The target is thiamine pyrophosphokinase from Dothideomycetes.

Target sequence: MDQRESSEFDPGKFLADNKHPEISSRPADLLILNQPIAHFTAFSRLWKHTGYRICADGGANRLFDMFQGDLTEQRAQYLPDIIHGDLDSLRDDVRDYYAAQGVSVSRDHDQYSTDFGKCMQKMSSRAPSMLQDVLVLGTLGGRVDQALGLLHEMVREETKHPNLRLWLFSESSLSFILRSRKNVLRGLLDSGIFTENVGLVPIYGPAVISTEGLEWDVKEWDTQIGGQVSTSNHVKEDEVRVETNAPILFTIERAPLRSS

Starting minibinder sequence: MIVTVTVDGPGAARRSRRSRRSRRARITASRSSSSGRAGRASRSAFQQFISNAAYVIAQAGRSPRTTTMTLRVSPEQAAEARRRLEEFLRQ

Predicted structure:
Amino acid sequence: MDQRESSEFDPGKFLADNKHPEISSRPADLLILNQPIAHFTAFSRLWKHTGYRICADGGANRLFDMFQGDLTEQRAQYLPDIIHGDLDSLRDDVRDYYAAQGVSVSRDHDQYSTDFGKCMQKMSSRAPSMLQDVLVLGTLGGRVDQALGLLHEMVREETKHPNLRLWLFSESSLSFILRSRKNVLRGLLDSGIFTENVGLVPIYGPAVISTEGLEWDVKEWDTQIGGQVSTSNHVKEDEVRVETNAPILFTIERAPLRSS
Amino acid sequence: MIVTVTVDGPGAARRSRRSRRSRRARITASRSSSSGRAGRASRSAFQQFISNAAYVIAQAGRSPRTTTMTLRVSPEQAAEARRRLEEFLRQ
Repeated sequence: MDQRESSEFDPGKFLADNKHPEISSRPADLLILNQPIAHFTAFSRLWKHTGYRICADGGANRLFDMFQGDLTEQRAQYLPDIIHGDLDSLRDDVRDYYAAQGVSVSRDHDQYSTDFGKCMQKMSSRAPSMLQDVLVLGTLGGRVDQALGLLHEMVREETKHPNLRLWLFSESSLSFILRSRKNVLRGLLDSGIFTENVGLVPIYGPAVISTEGLEWDVKEWDTQIGGQVSTSNHVKEDEVRVETNAPILFTIERAPLRSS
Repeated sequence: MIVTVTVDGPGAARRSRRSRRSRRARITASRSSSSGRAGRASRSAFQQFISNAAYVIAQAGRSPRTTTMTLRVSPEQAAEARRRLEEFLRQ
């Protein structure tokens, strides 16, 4: 593992109800994958914090399908910059709609990469020397093997593209990888954005971790799948610190967002 | 309060000729002064802490490291955690 000395994370910043983005930091990129997007309020807030927006193949179908019924008139306000991938899953009516709106539809025939990987390459090449946050929607639903496959790709692609940091937004959770030796997590006590429920999951192999700021903390603790795992822990302090000698998945449960 | 369980790896255990039980783990309780919160762990966190501590104690011969585990608890929970883990050590 290529391990940095330290990293800082502020996971709640992407779900803040921010109405004046001109003071905000560099906007994140948005990547939409092929699982349903159920919560418009959360989607809308994430969208406001993004600049460059990609749908990976069938992810465009999911974006399109979210705007039905009362939401249909809003669809044209949420256009991606590009639909990218091998395009095997993209419905003809969805492609035609977005093309007519001026959205770029780009096919990549590389048989040795996934649509996720193709999109990661495209995002990485836009800002190769700067850390770029990527918000990933349409994730972790449905089949378990597909969810595990995405978590596998997540670490592989972050290793391949060290300038990108991935934030996986699923129906009830926000998940990201702690790859640095020392990691500082802030903003987790905002009950309007997160519940207190957190997990540290060694899905990428055994790790030795030390924590501060949780309901139960450890020092030099061996964690591995099939051994001990820190799930259903609770955030208790304003600043949570995690030291690790190997990549570990951090996940926090999201609170339901109220419409503003 | 904070309950702390410290479990030594095999090197520490072999240096002492005292009770086998006390050489593998130390269980202490101290006041939580940093947050000022009256602490009480949820039922699930308390049970997880006991289970995890027992697991680390059982694995003490496999790790060179000294492992520390803490839980934010009430005085009653601290007493109960100590009782259960000391009982486990006697097995």

All structures and binding effects described here are computed estimates that would need testing by experiment.

## Design 1: Q48L+R65N

Q48L+R65N was predicted to bind more weakly than the running best, which was the starting sequence. Binder Q48, in helix 3, had rested against target W216 and hydrogen-bonded to the T231 backbone. Binder R65, in a loop, had lain against target V208 and E220 and formed a salt bridge with D222. Leucine has no side-chain hydrogen bond to offer, and asparagine is short and uncharged. The variant could not be placed reliably on the target, and either substitution could have been responsible.

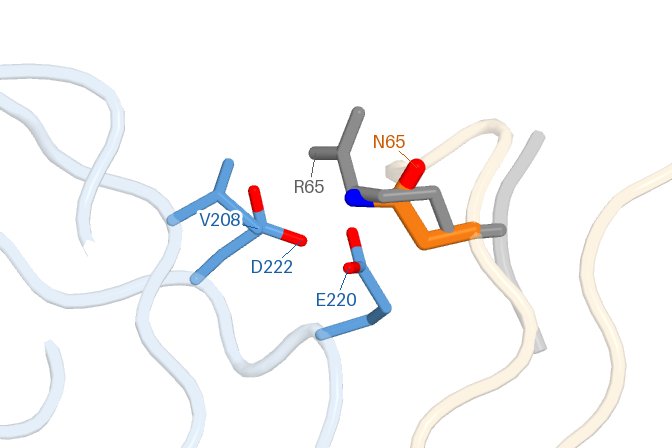
R65N beside target V208, E220 and D222, with the old side chain in gray, the new one in orange and target residues in blue. Only one of the repeated predictions is pictured each time, with dashes for its possible hydrogen bonds; the description keeps to bonds found in a majority of the models.

## Design 2: Y55F

Bearing Y55F, the binder was predicted to hold the target with about unchanged strength. This helix 3 residue leaned on target Q228 as either tyrosine or phenylalanine, suggesting that the hydroxyl contributed little. Y55 was kept.

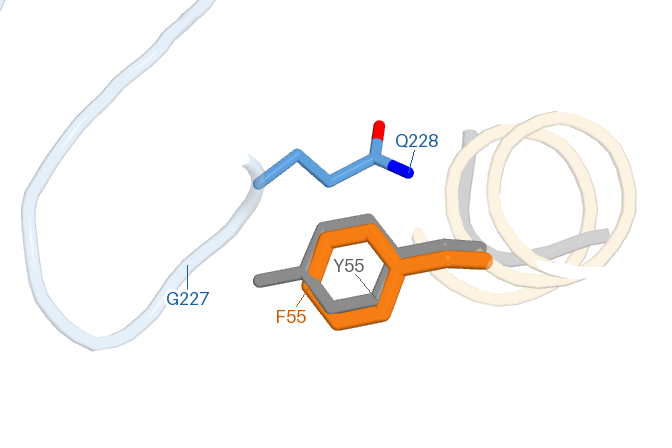
Y55F with target G227 and Q228.

## Design 3: Q48M+L71Y

The Q48M+L71Y variant was modelled as a worse binder than the running best. M48 only grazed target T231, giving up glutamine's hydrogen bond and its contact with W216. In binder strand 3, Y71 preserved leucine's packing on target E215 and W216 and added a hydrogen bond to E215.

Binder M69 also reached W216, but S42 and A45 lost their hold on target E215, and binder N52 lost its backbone hydrogen bond to Q228. The losses apparently outweighed the gains, and neither substitution was kept.

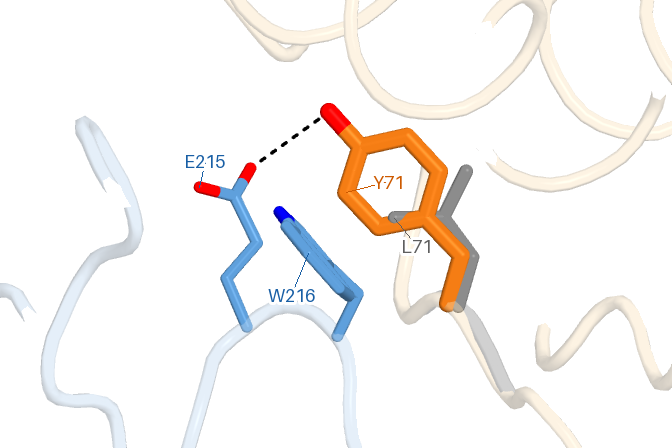
L71Y with target E215 and W216.

## Design 4: T70V

Carrying T70V, the modelled complex appeared about as stable as the running best. Position 70, in binder strand 3, paired backbone to backbone with target D217 before and after. Such pairing needs no particular side chain, and both of these β-branched residues suit a strand. T70 stayed.

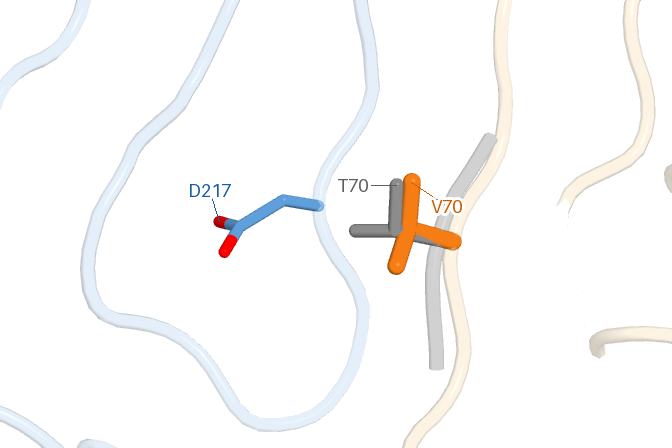
T70V with target D217.

## Design 5: R65I+T68M

The R65I+T68M variant was expected to bind far less tightly than the running best, and no dependable binding arrangement emerged. Isoleucine could not reproduce the salt bridge from binder R65 to target D222. T68, in strand 3, had bonded to target K219 through its backbone, which methionine could in principle also do. The lost charge was therefore a plausible cause, though it was not tested separately.

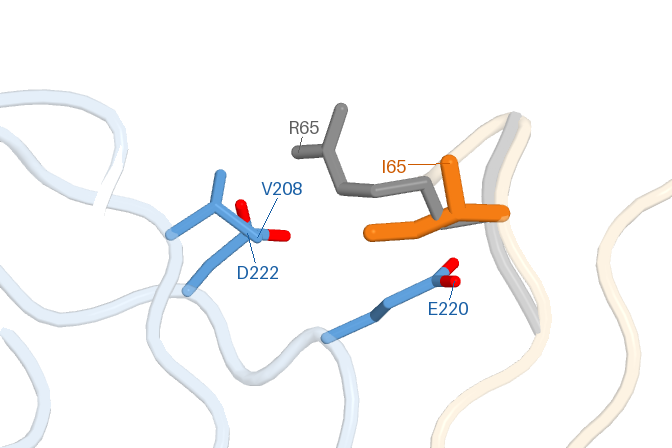
R65I with target V208, E220 and D222.

## Design 6: F49L+R65G

With F49L+R65G, predicted binding went sharply downward, and the binder's position was again uncertain. F49, in helix 3, had only brushed target W216. Glycine at binder position 65 removed the whole side chain that had met target V208, E220 and D222. Every replacement of R65 had now fared badly, each with a different companion, which pointed to a need for its long, positive side chain at this acidic patch.

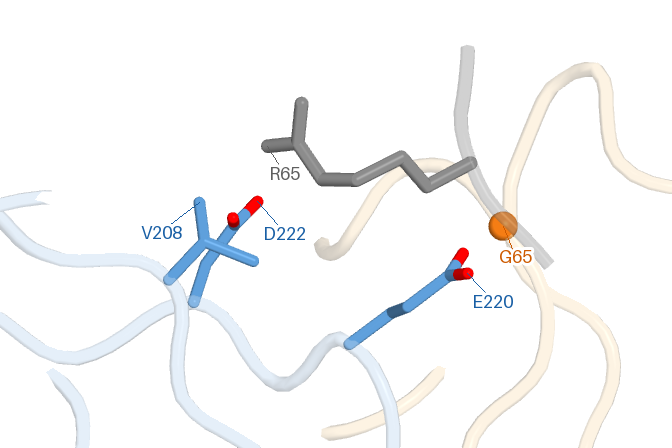
R65G with target V208, E220 and D222.

## Design 7: R37A+L71T+R72I

Against the running best, R37A+L71T+R72I came out weaker in predicted binding. Binder loop position 37 had no lasting target contact in either form. T71 traded leucine's packing on target E215 and W216 for a hydrogen bond to the E215 backbone.

Binder R72, also in strand 3, had bonded to the backbones of target L214 and E215, lain along K236 and E237, and formed a salt bridge with E237. I72 kept only a faint touch on E215. Binder M69 gained contact with W216 while A45 lost E215. Stripping this end of the strand of so much contact probably explained the decline.

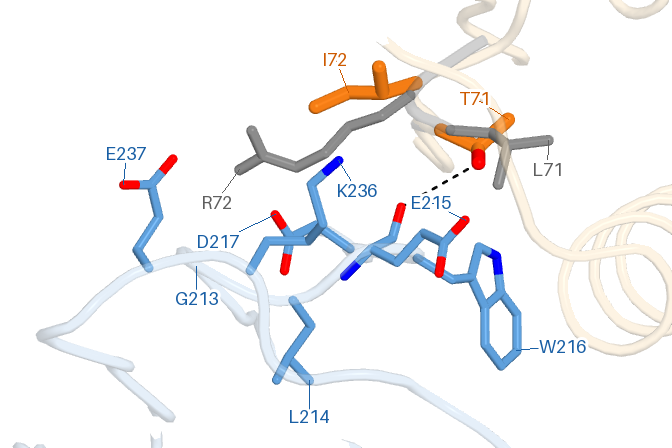
R72I and L71T with target G213 through D217, K236 and E237.

## Design 8: Q48E+V56T

With Q48E+V56T, the binder was predicted to bind the target more strongly. E48 retained glutamine's contacts, spread across target S230, T231 and S232, and added hydrogen bonds to the T231 side chain and S232 backbone. A carboxylate is well suited to accepting bonds from a loop's amides and hydroxyls. Farther along helix 3, V56 had scarcely reached target W221 and Q228, whereas the similarly sized but polar T56 hydrogen-bonded to both.

Binder S42 gained hydrogen bonds to target E215 and H234, and binder F49 settled against W216. Binder N52 lost its bonds to Q228, and R72 its bond to L214. The pair was carried forward as the running best, with the credit undivided.

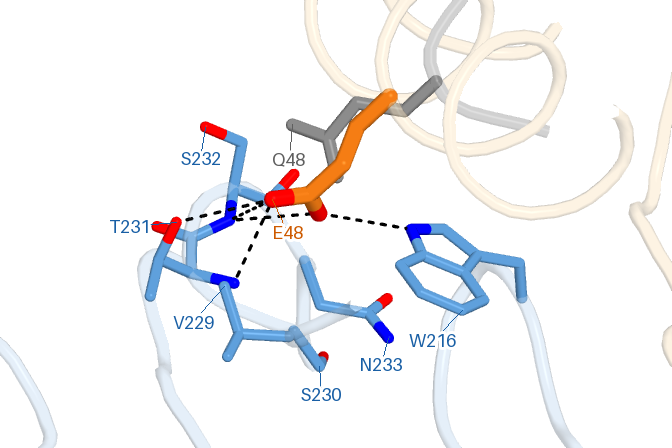
Q48E with target W216 and V229 through N233.

## Design 9: A45S+E48Q

In the prediction, A45S+E48Q was about as good a binder as the running best. S45, in helix 3, kept alanine's packing on target E215 and added hydrogen bonds to E215 and the S232 backbone, while binder S42 lost a bond to E215. Q48 still held target W216 and T231 but no longer reached S230 or S232. Serine may have compensated, or the charge at position 48 may have mattered little. A45 and E48 were retained.

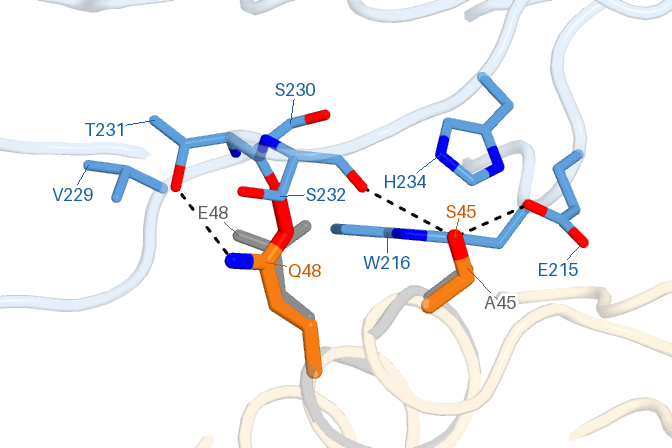
E48Q and A45S with target E215, W216, V229 through S232 and H234.

## Design 10: V73A

The predicted complex carrying V73A appeared more stable than the running best and took its place. Neither valine nor alanine at this strand 3 position made steady contact with the target, so the effect was presumably indirect. Neighboring R72 regained its bond to the target L214 backbone, and both R72 and binder A41 came to rest on target E215, which L71 left. The smaller side chain may have let the end of the strand settle differently.

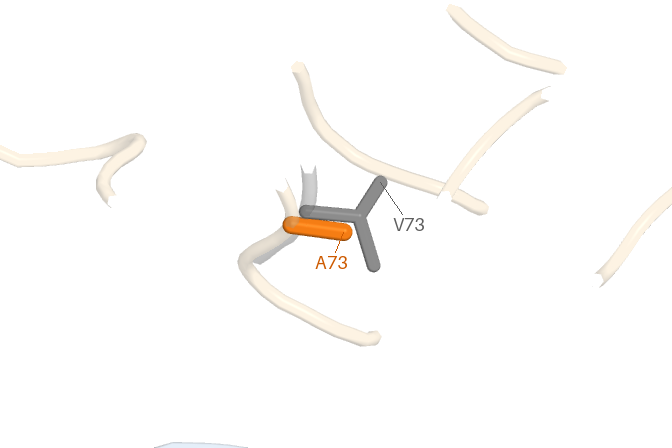
V73A, with no target residue close enough to be drawn.

## Design 11: S30R+A54M+T68V

Taken together, S30R+A54M+T68V were expected to bind the target more tightly than the running best, and all three were carried forward. Binder positions 30, in strand 2, and 54, in helix 3, had no persistent target contact before or after. V68 paired with the target K219 backbone just as threonine had. The contacts did not explain the gain.

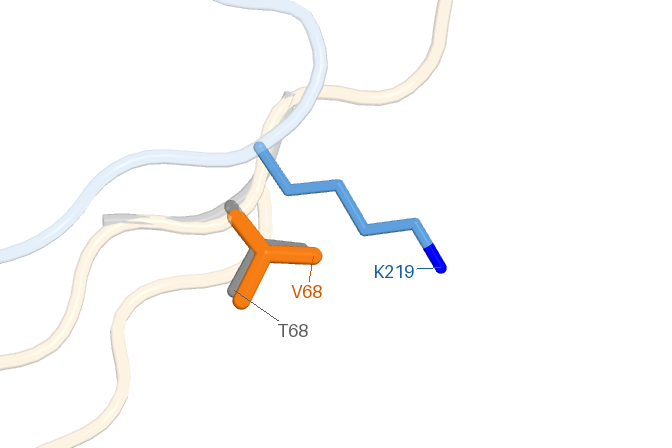
T68V with target K219.

## Design 12: A45K+V68E

For A45K+V68E, the predicted direction of binding was downward. K45 left alanine's spot on target E215, lying instead against S232 and H234 and bonding to the S232 backbone. E68 kept the strand pairing and touched target K219, but formed no salt bridge with it.

Binder N52 and T70 gained hydrogen bonds to target Q228 and D217, respectively. However, binder S42 lost bonds to E215 and H234, and E48 lost contact with S230. The long lysine may have crowded its neighbors, although E68 could also have contributed.

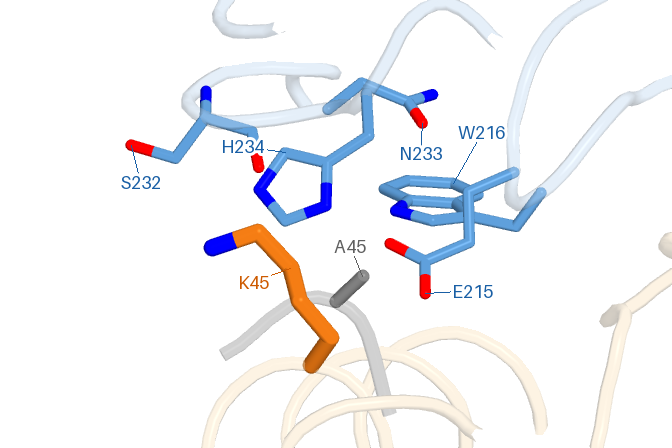
A45K with target E215, W216, S232, N233 and H234.

## Design 13: A45H

Set against the running best, A45H was computed to bind more weakly. H45 packed on target E215, S232 and H234 and hydrogen-bonded to E215 and the S232 backbone, and binder N52 regained a bond to Q228. Yet binder S42 and E48 suffered the same losses as with lysine.

This single substitution suggested that bulk at position 45 disrupted more useful contacts than it supplied. Consistent with that, the smaller serine had spared the bond from S42 to target H234. A45 stayed.

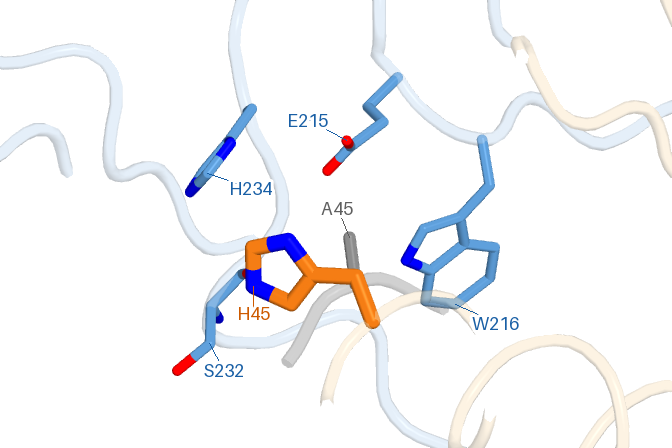
A45H with target E215, W216, S232 and H234.

## Design 14: F49K+T67A+R72S

Bearing F49K+T67A+R72S, the binder was predicted to bind much less strongly and could not be positioned with confidence. Lysine put a charge where F49 had packed on target W216. Alanine removed the hydroxyl and some bulk from strand 3 residue T67, which had bonded to the target E220 backbone and touched E220 and W221. Serine could not supply the salt bridge from R72 to target E237. Any of these could have mattered.

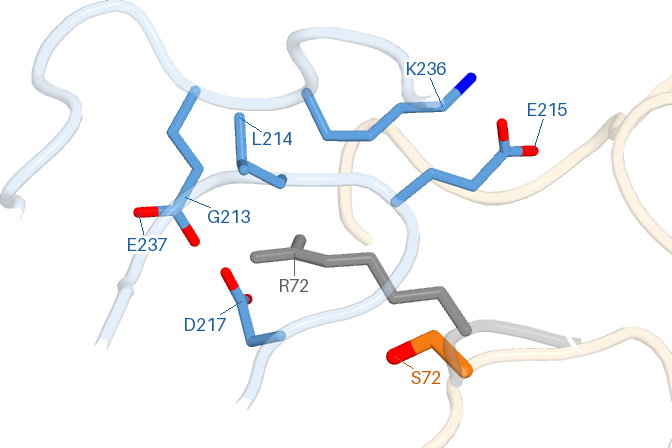
R72S laid onto the running best's pose, with target G213, L214, E215, D217, K236 and E237.

## Design 15: A41F+S42A+Y55H

The A41F+S42A+Y55H variant was modelled as a far worse binder than the running best, with no trustworthy placement. In the binder loop, phenylalanine added bulk where A41 had sat against target E215, and alanine removed the S42 hydroxyl from beside E215 and H234. Histidine put a smaller, more polar ring where Y55 had covered target G227 and Q228. Crowding and lost hydrogen bonds were plausible causes, but the substitutions were not separated.

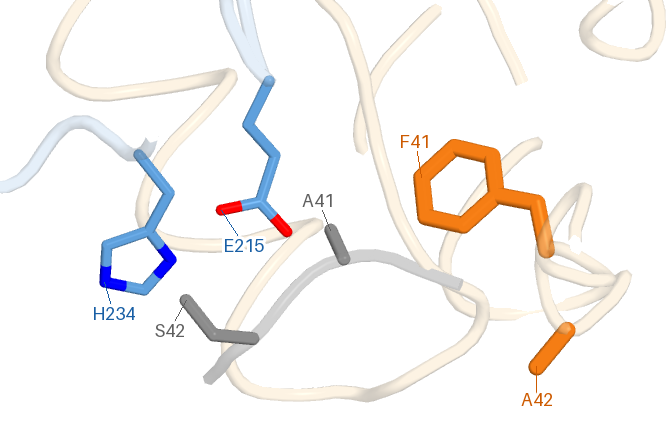
A41F and S42A laid onto the running best's pose, with target E215 and H234.

## The final design

The overall best was design 11, carrying S30R+Q48E+A54M+V56T+T68V+V73A. It had a confidently modelled interface and was predicted to bind far better than the starting sequence.

Final sequence: MIVTVTVDGPGAARRSRRSRRSRRARITARRSSSSGRAGRASRSAFQEFISNAMYTIAQAGRSPRTTVMTLRASPEQAAEARRRLEEFLRQ

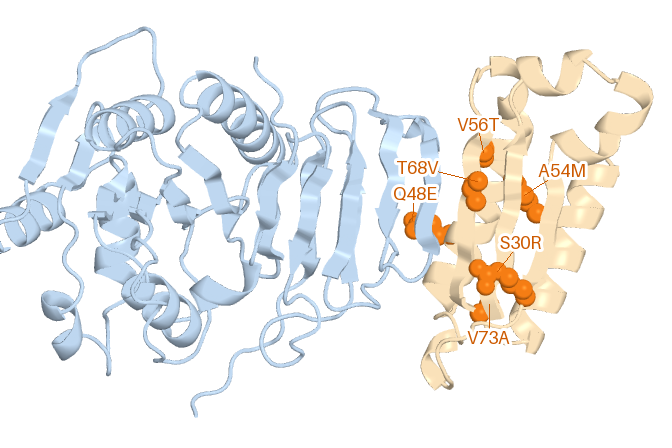
The final complex, with the target in pale blue, the binder in pale orange and side chains that differ from the start as orange spheres.

## What this target wants from a binder

The predictions favored a binder strand whose positions 68, 70 and 72 paired with the backbones of target K219, D217 and E215. Threonine or valine suited positions 68 and 70. Arginines flanked the pairing, with R65 meeting target E220 and D222 and R72 meeting E237. Every design that replaced either fared worse, though always alongside other substitutions.

Between strand and helix, the favored design covered target W216 with nonpolar F49, M69 and L71, while N52, M69 and T67 packed on W221. Its helix offered glutamate at 48 to the target's S230–S232 loop (glutamine served when paired with S45), an aromatic ring at 55 to Q228, and threonine at 56 to hydrogen-bond with W221 and Q228. Near target E215 and H234, the models favored small residues, namely A41, S42 and alanine or serine at 45. Alanine was also preferred to valine at 73, despite making no steady contact.

The predictions argued against bulk at position 45 and, less directly, against nonpolar residues at 48, removal of either arginine, and any new contact gained at the expense of the hydrogen bonds around S42.